# Reading an antibody interface with a NikR domain protein

The target is a bacterial protein containing the nickel-binding C-terminal domain of the transcription factor NikR.

Target sequence: MEERAVGVIAIIIRDRSETANLVNETLAPFADMIIGRMGLPYHERNLNLITLMVDATTDRIGALTGKIGMIEGVTVKSTLAKL

Starting antibody Fv, numbered sequentially along each chain: VH: EVQLVESGGGLVQPGGSLRLSCAASGFTLSDAAMNWVRQAPGKGLEWVGEILPSEDTVTTHYAESVKGRFTISRDDSKNSLYLQMNSLKTEDTAVYYCARFVYPVPDSESFPQPEAPWGQGTTVTVSS VL: DIVMTQTPLSLSVTPGQPASISCKSSQSLDQSGQPTNLNWVLQKPGQSPQRLIYEVSKRDSGVPDRFSGSGSGTDFTLKISRVEAEDVGVYYCMQLGLGATFGQGTKLEIK

A model of the two together, with the target as the first chain:
């Protein structure tokens, strides 16, 4: 029922300052499930790349990825393992 | 078994306040995205708001029609969801449901969706 | 806000015949790398709503295979291959994203 997962979430942001701000605002409620984070501004292609390592229920992970994925200019993918 | 039971509905005058409760069993509310949905007499379903699954931070979102007047909260020790309704209007007359809405993960084949229960509803009547 | 528009708003169907309900969103529900969170909810007479279809086309537990969902982008469809008396009620599409919104509902009745 409340399945837990550990994994990686990849976020690719097309370069617009409003998009990056909205992504960060959307991530803020989920900070307690993020056990690691790396960001990389990739100037060559005008992208921002964010990698999150997460440990949470699938509901929480889905809420994060679902809300981020509705933002225009953002691609989100994940690789999850059952606990 | 998974179950949601609303309570606290009643008759209230315009400008008044009312607090609805939703008791959950069979799952942990803090792990779920919980929602309030209302249905005016003879009308369709209208989303009221959500409270996100979280452990430390309370995050809520509301429909414009209720923003600033309604507040969603959760008591993890009682596994209960609440809707505080202030400055009630006649337009707020409805049956109020609590429900679990599910956000799928990208690998949904490996992680089957949980049940998405709805409660039986509790009736709020706002009239003079 | 994403507006969900259902057509028709009312259906009267002879038992055994097919039914089709359309749902159109004001903006694309497609997501890159994520399932589309488009759901169908049924409210039978005198009952609470219950989830019928999730992720556009996946049937919830206990939902007969005569129900099918399809669509992408802004256009989604719920089909019932052979309507039965127990199928009467109001069908709502619902998107879940930054917030949630419902269609107006389609009332299905038996002729």
């Amino acid at each position: 029922m409340e399945e837990r997962a550990v994994g990686v979430i990849a976020i690719i942001i097309r370069d617009r300052s409003e998009t990056a701000n909205l992504v960060n605002e959307t991530l803020a409620p989920f900070a307690d499930m993020i056990i690691g984070r790396m960001g990389l501004p990739y100037h060559e292609r005008n992208l921002n790349l964010i990698t999150l390592m997460v440990d949470a229920t699938t509901d929480r992970i889905g809420a994060l990825t679902g809300k981020i994925g509705m933002i225009e200019g953002v691609t989100v993918k994940s690789t999850l393992a059952k606990l | 078994e998974v179950q949601l039971v609303e309570s606290g509905g009643g008759l209230v005058q315009p400008g008044g306040s009312l607090r609805l409760s939703c008791a959950a069993s069979g799952f942990t509310l803090s792990d779920a995205a919980m929602n309030w949905v209302r249905q005016a007499p003879g009308k369709g379903l209208e989303w009221v708001g959500e409270i996100l699954p979280s452990e430390d931070t309370v995050t809520t979102h509301y429909a414009e029609s209720v923003k600033g007047r309604f507040t969603i909260s959760r008591d993890d020790s009682k596994n209960s969801l609440y809707l505080q309704m202030n400055s009630l209007k006649t337009e707020d007359t409805a049956v109020y449901y609590c429900a679990r809405f599910v956000y799928p993960v990208p690998d949904s084949e490996s992680f089957p969706q949980p049940e998405a229960p709805w409660g039986q509803g509790t009736t709020v009547t706002v009239s003079s | 806000d994403i507006v969900m528009t259902q057509t028709p708003l009312s259906l009267s169907v002879t038992p055994g015949q097919p039914a089709s309900i359309s749902c159109k969103s004001s903006q694309s529900l497609d997501q890159s790398g994520q399932p589309t969170n488009l759901n169908w909810v049924l409210q039978k007479p005198g009952q609470s709503p219950q989830r019928l279809i999730y992720e556009v086309s996946k049937r919830d537990s206990g939902v007969p295979d005569r129900f099918s969902g399809s669509g992408s982008g802004t256009d989604f469809t719920l089909k019932i291959s052979r309507v039965e008396a127990e199928d009467v009620g109001v069908y709502y599409c619902m998107q879940l994203g930054l917030g949630a919104t419902f269609g107006q509902g389609t009332k299905l009745e038996i002729k």

Every structure and outcome described here is a computed prediction, not a laboratory measurement.

## The heavy-chain loops

Problem: In CDR-H2, VH Asp56 sits near the like-charged target Asp32. Would D56N change binding relative to the starting design, our initial reference?

Solution: No, predicted binding is essentially the same, so the reference stays. VH Asn56 hydrogen-bonds to target Asp32, but VH Glu55 loses its backbone bond to that residue, perhaps cancelling the gain.

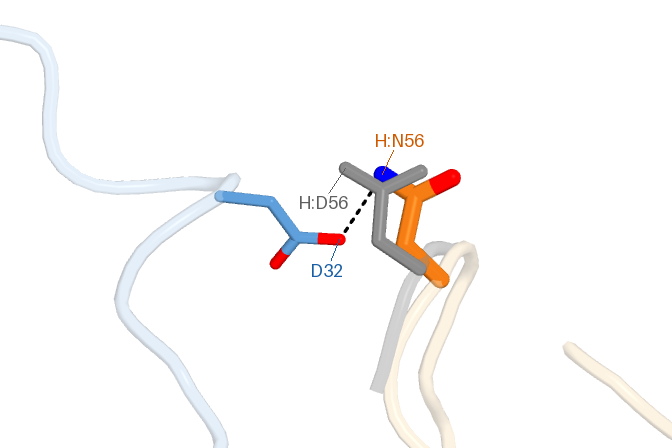
VH D56N beside target Asp32, with the old side chain gray, the new one orange and the target blue. The close-ups each come from a single predicted structure, whose polar contacts are dashed; the text goes by what most predictions agree on, which may be fewer bonds.

Problem: In CDR-H3, VH Phe111 rests against target Ala5, Thr58, Leu80 and Lys82. Following F111D, how does the mutant compare with the reference?

Solution: It is predicted to bind comparably and is not kept. VH Asp111 only grazes target Lys82, but a new salt bridge between VH Glu55 and target Arg4 may help offset the lost packing.

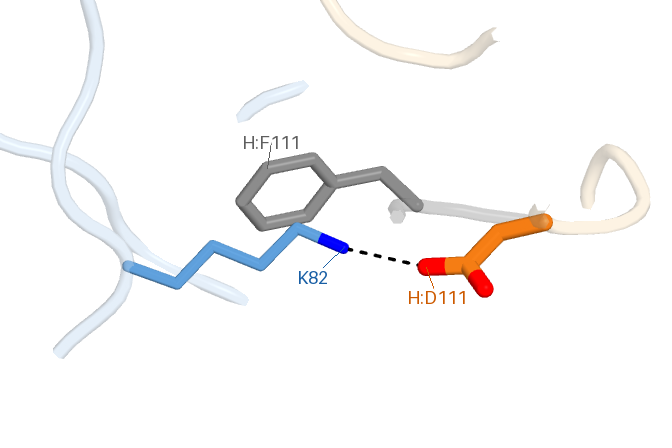
VH F111D near target Lys82, with the old binder laid onto the new pose.

## Around target Thr65 and Lys67

Problem: VH Glu50 forms a salt bridge with target Lys67, VH Pro114 brushes target Asp59, and VL Gln34 in CDR-L1 hydrogen-bonds to target Thr65. What is the expected effect of combining VH E50D, VH P114Y and VL Q34Y?

Solution: They are expected to diminish binding and are dropped. VH Asp50 keeps the bridge, VH Tyr114 hydrogen-bonds to target Thr58, and VL Tyr34 bonds to the target's Gly62 backbone instead of Thr65. No single replacement can be blamed.

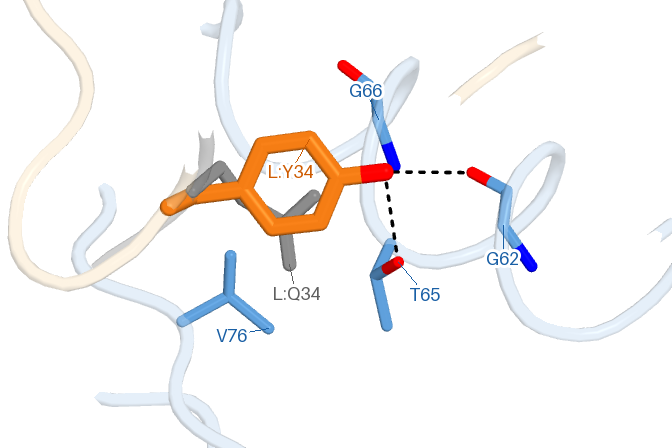
VL Q34Y among target Gly62, Thr65, Gly66 and Val76.

Problem: VL Gln34 both touches and hydrogen-bonds to target Thr65. How would you describe the impact of Q34F alone?

Solution: Negative, by prediction, so the reference stands. VL Phe34 contacts target Thr65, Gly66 and Val76, but its ring cannot supply the hydrogen bond. Backbone bonds from VL Ser32 to target Val76 and VL Leu98 to target Lys67 also disappear. The extra packing probably cannot repay these polar losses.

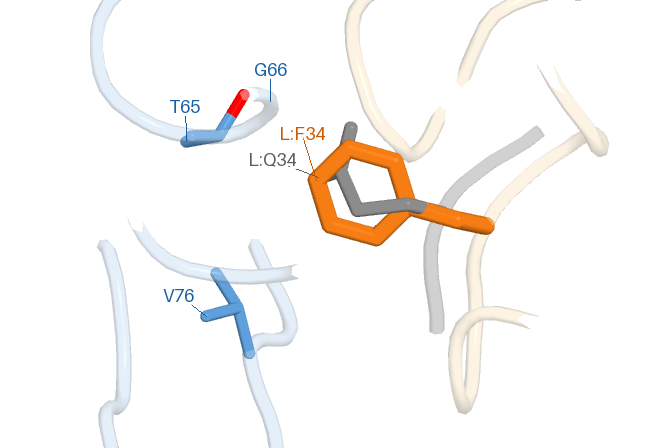
VL Q34F with target Thr65, Gly66 and Val76.

Problem: In CDR-L3, VL Leu98 lies against target Lys67 and Met70, and its backbone bonds to that lysine. Is binding diminished in the L98Q mutant?

Solution: No, predicted binding is about the same, and leucine stays. VL Gln98 keeps the backbone bond and adds a hydrogen bond to the target's Lys67 backbone, which may make up for the lost packing.

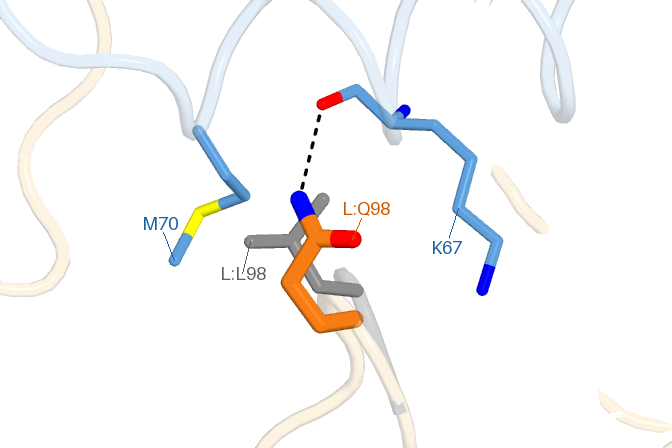
VL L98Q with target Lys67 and Met70.

## Charged neighbours of CDR-H1 and CDR-H2

Problem: In CDR-H1, VH Asp31 touches target Thr57 and the similarly negative Glu2. Would D31K leave the antibody binding any differently?

Solution: Essentially no differently in the model, and it is not adopted. VH Lys31 touches the same residues without forming a salt bridge, suggesting that the original repulsion costs little.

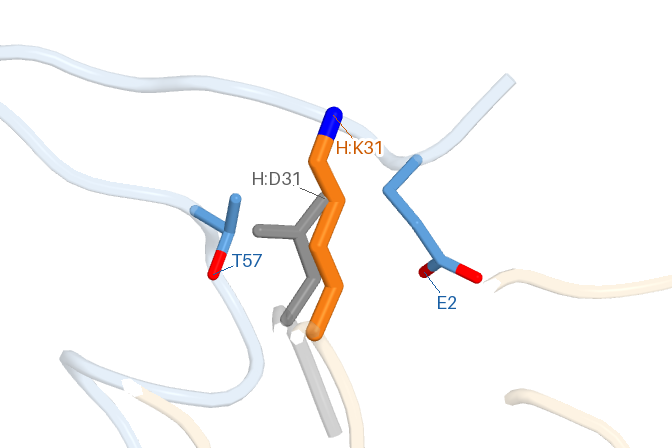
VH D31K with target Glu2 and Thr57.

Problem: In CDR-H2, VH Leu52 nestles against target Pro29, Phe30 and Lys67. After L52D, how does binding compare with the reference?

Solution: Computed binding is comparable, so leucine remains. VH Asp52 gains a salt bridge to target Lys67, while the packing and that lysine's bonds to the VL Gly97 and Leu98 backbones are lost. The trade appears roughly even.

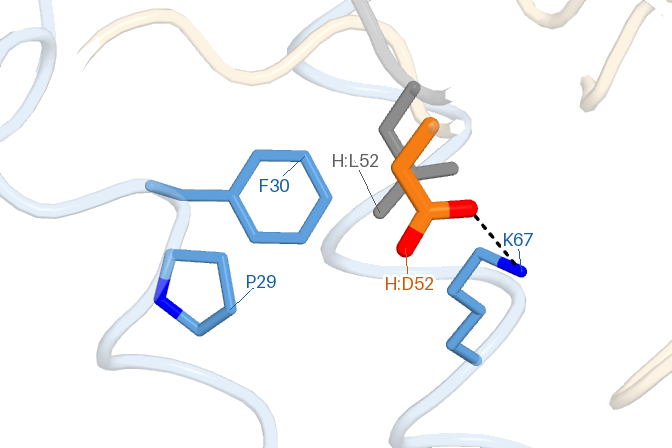
VH L52D with target Pro29, Phe30 and Lys67.

## CDR-L1 and the CDR-H2 tip

Problem: VL Gln34 has target Thr65 as its packing and hydrogen-bonding partner. In short, what effect is expected from Q34H?

Solution: It is expected to enhance binding, and this mutant becomes the reference. VL His34 keeps the bond to target Thr65, adds packing against Gly66 and Val76, and bonds to the Gly66 backbone, as VL Gln31 now does too. Histidine seems to offer phenylalanine's packing without giving up hydrogen bonds.

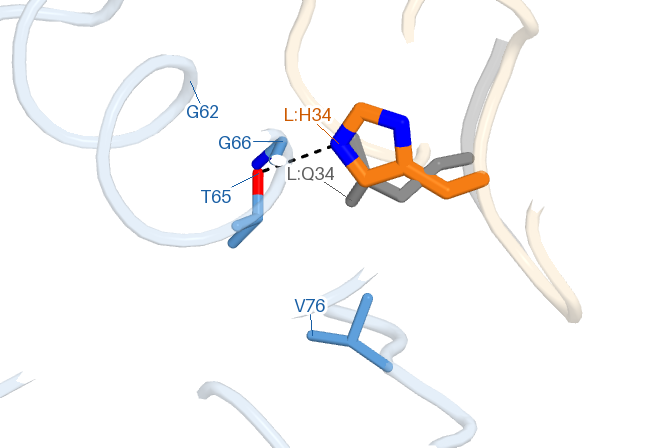
VL Q34H among target Gly62, Thr65, Gly66 and Val76.

Problem: In this reference, VH Glu55 makes only glancing contact with target Asp32 and Arg60. How would you rate the impact of E55P?

Solution: Negligible, according to the prediction, and the reference is unchanged. VH Pro55 just skims target Arg60, so one marginal contact apparently replaces another.

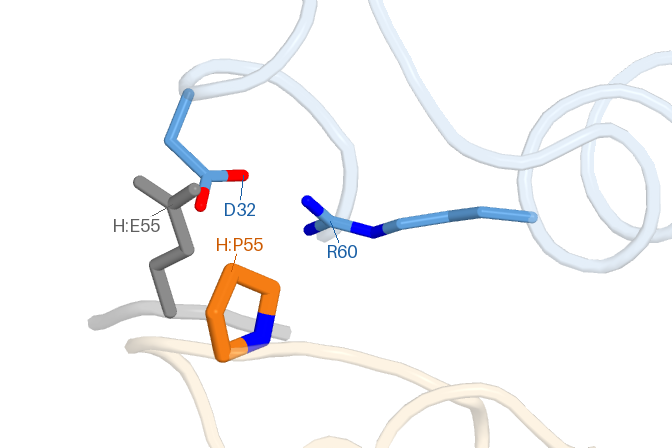
VH E55P near target Asp32 and Arg60.

Problem: VH Asp56 bonds through its backbone to target Asp32 despite their like charges, VH Pro104 brushes target Gly62 and Thr65, and VL His34 engages target Thr65, Gly66 and Val76. Are VH D56Y, VH P104A and VL H34Q together likely to hurt the interaction?

Solution: No, they are predicted to help, and all three pass into the new reference. VH Tyr56 leans on target Asp32 without repulsion, while VH Ala104 remains in faint contact. The restored VL Gln34 now lies against target Val76 and Lys77 and hydrogen-bonds to Ser78. Charge relief and this repositioning may both contribute, but their shares cannot be separated.

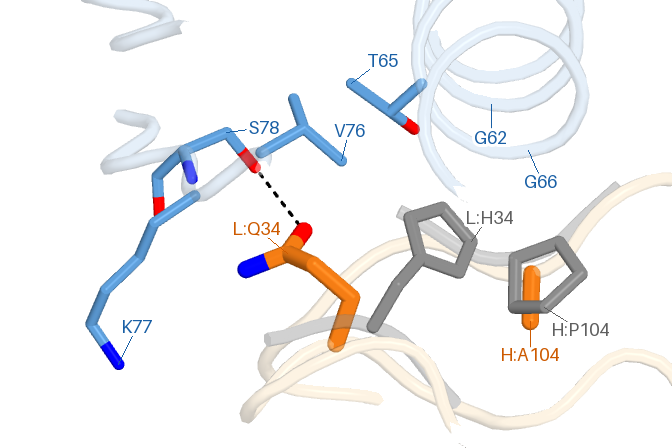
VL H34Q and VH P104A with target Gly62, Thr65, Gly66, Val76, Lys77 and Ser78.

## The loops meeting at the target helix

Problem: VH Tyr103 covers target Gly62, Ala63, Gly66 and Lys67, hydrogen-bonding to the lysine. VH Phe111 contacts target Ala5, Thr58, Leu80 and Lys82, and VL Leu98 touches target Lys67 and Ile71. Is binding diminished with VH Y103D, VH F111Y and VL L98F?

Solution: Yes, predicted binding falls sharply, and the mutant is discarded. VH Asp103 forms a salt bridge with target Lys67 but leaves Gly62, VH Tyr111 loses target Ala5, and VL Phe98 loses target Ile71 and its backbone bond to Lys67. VH Val105 also lifts off target Thr58, Ile61 and Leu80. Disrupted nonpolar packing is a plausible cause, though no replacement is isolated.

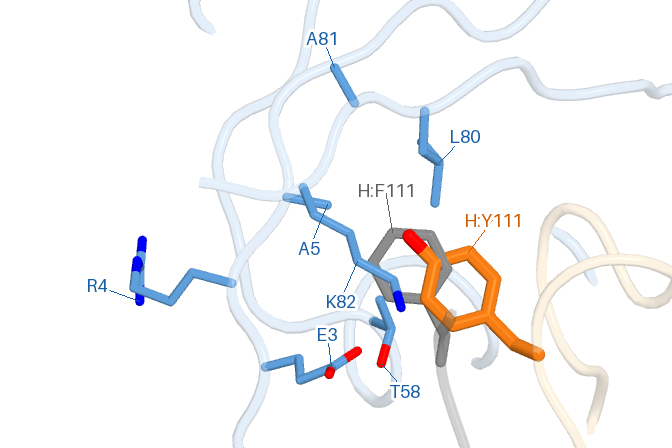
VH F111Y with target Glu3, Arg4, Ala5, Thr58, Leu80, Ala81 and Lys82.

Problem: VH Asp31 now grazes target Thr57, Asp59 and Arg60, VH Leu52 meets target Pro29 and Lys67, and the VL Gly97 backbone bonds to that lysine. Would VH D31L, VH L52I and VL G97I together alter binding?

Solution: Yes, the mutant is predicted to bind far more weakly and is set aside. The model cannot place it reliably on the target, so contacts cannot explain the loss.

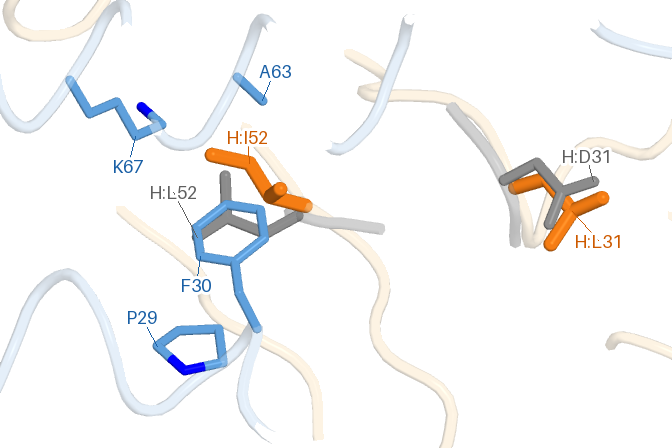
VH D31L and L52I laid onto the earlier design's pose, with target Pro29, Phe30, Ala63 and Lys67.

Problem: VL Gly97 in CDR-L3 offers target Lys67 only a backbone hydrogen bond. Following G97Y alone, how does the mutant compare with the reference?

Solution: Its modelled binding is far worse, so glycine stays. VL Tyr97 keeps the bond and reaches target Gly66 and Met70. However, VH Tyr103 loses target Gly66, and VL Leu98 loses both its bond to target Lys67 and its contact with Ile71. Bulk here probably crowds the neighbours, which would also fit the mutant containing G97I.

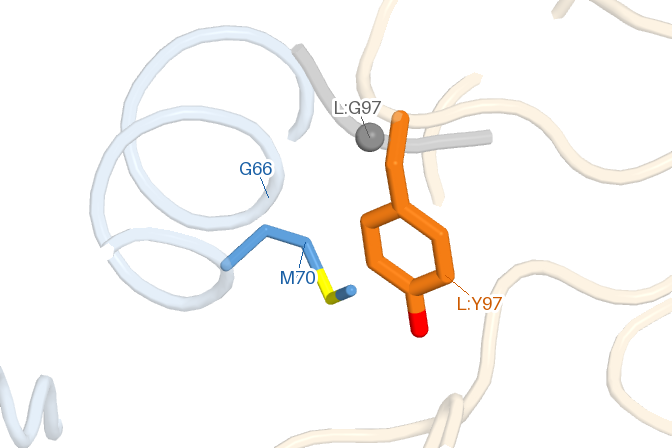
VL G97Y with target Gly66 and Met70.

## CDR-H2 beside target Arg60

Problem: In the current reference, VH Glu55 sits near the negative charge of target Asp32. What is the expected effect of E55P in this setting?

Solution: It is expected to enhance binding and is carried forward. VH Pro55 settles against target Arg60, the repulsion disappears, and VL Gln34 gains a bond to the target's Ser78 backbone. The same replacement is neutral in the earlier background, so its value probably depends on its surroundings, possibly the adjacent VH Tyr56.

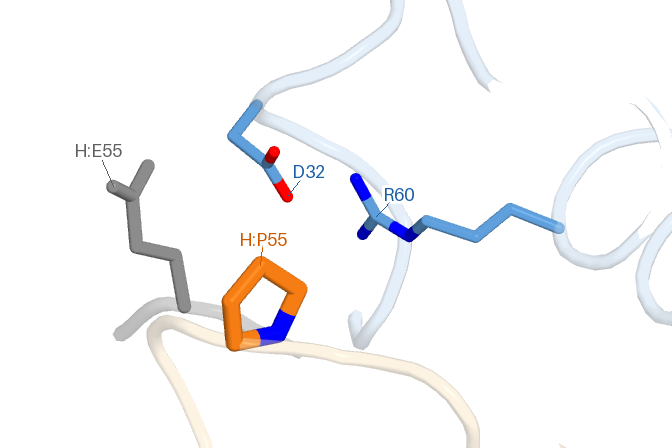
VH E55P with target Asp32 and Arg60.

Problem: VH Pro53 touches target Phe30, Arg60 and Ala63, with a backbone bond to the arginine. How would you describe the impact of P53A?

Solution: Most likely negligible, by prediction, and proline is retained. VH Ala53 keeps both the bond and the packing with target Arg60, suggesting that the other contacts add little.

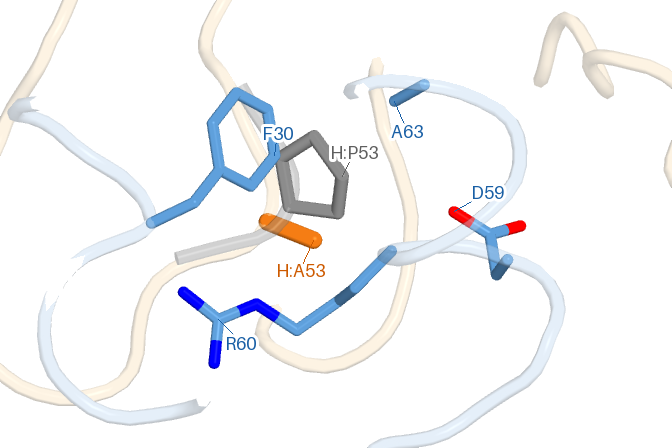
VH P53A with target Phe30, Asp59, Arg60 and Ala63.

## The whole interface

The best design carries VH E55P, D56Y and P104A, with VL back at its starting sequence, and is predicted to bind far better than the start.

Its sequence: VH: EVQLVESGGGLVQPGGSLRLSCAASGFTLSDAAMNWVRQAPGKGLEWVGEILPSPYTVTTHYAESVKGRFTISRDDSKNSLYLQMNSLKTEDTAVYYCARFVYAVPDSESFPQPEAPWGQGTTVTVSS VL: DIVMTQTPLSLSVTPGQPASISCKSSQSLDQSGQPTNLNWVLQKPGQSPQRLIYEVSKRDSGVPDRFSGSGSGTDFTLKISRVEAEDVGVYYCMQLGLGATFGQGTKLEIK

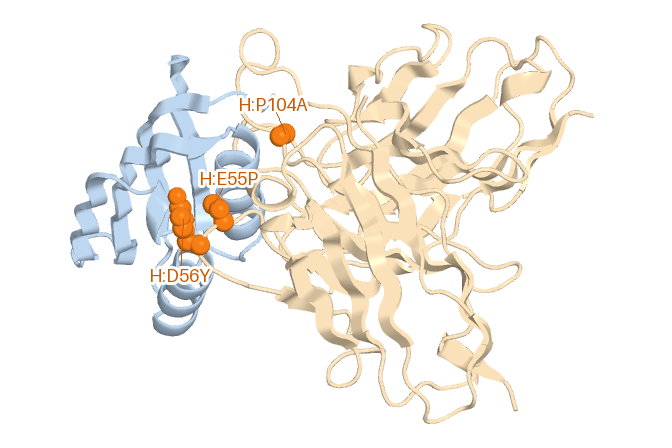
The final complex, with the target pale blue, the binder pale orange and the side chains that differ from the start as orange spheres.

The predictions favor a binder that surrounds target Lys67 with an acid at VH 50, tyrosine at VH 103 and the backbones of VL 97 and 98. Nonpolar VH Val105 and Phe111 cover target Thr58 and Leu80, although the phenylalanine can be replaced at little computed cost, as can VH Leu52, VH Pro53 and VL Leu98.

Near target Asp32 and Arg60, they favor uncharged proline and tyrosine at VH 55 and 56 over two acids. At VL 34 they prefer a medium-sized side chain that can hydrogen-bond, such as glutamine or histidine. They argue against phenylalanine there, against combinations that pull VH Val105 off the target, and especially against a bulky residue in place of VL Gly97.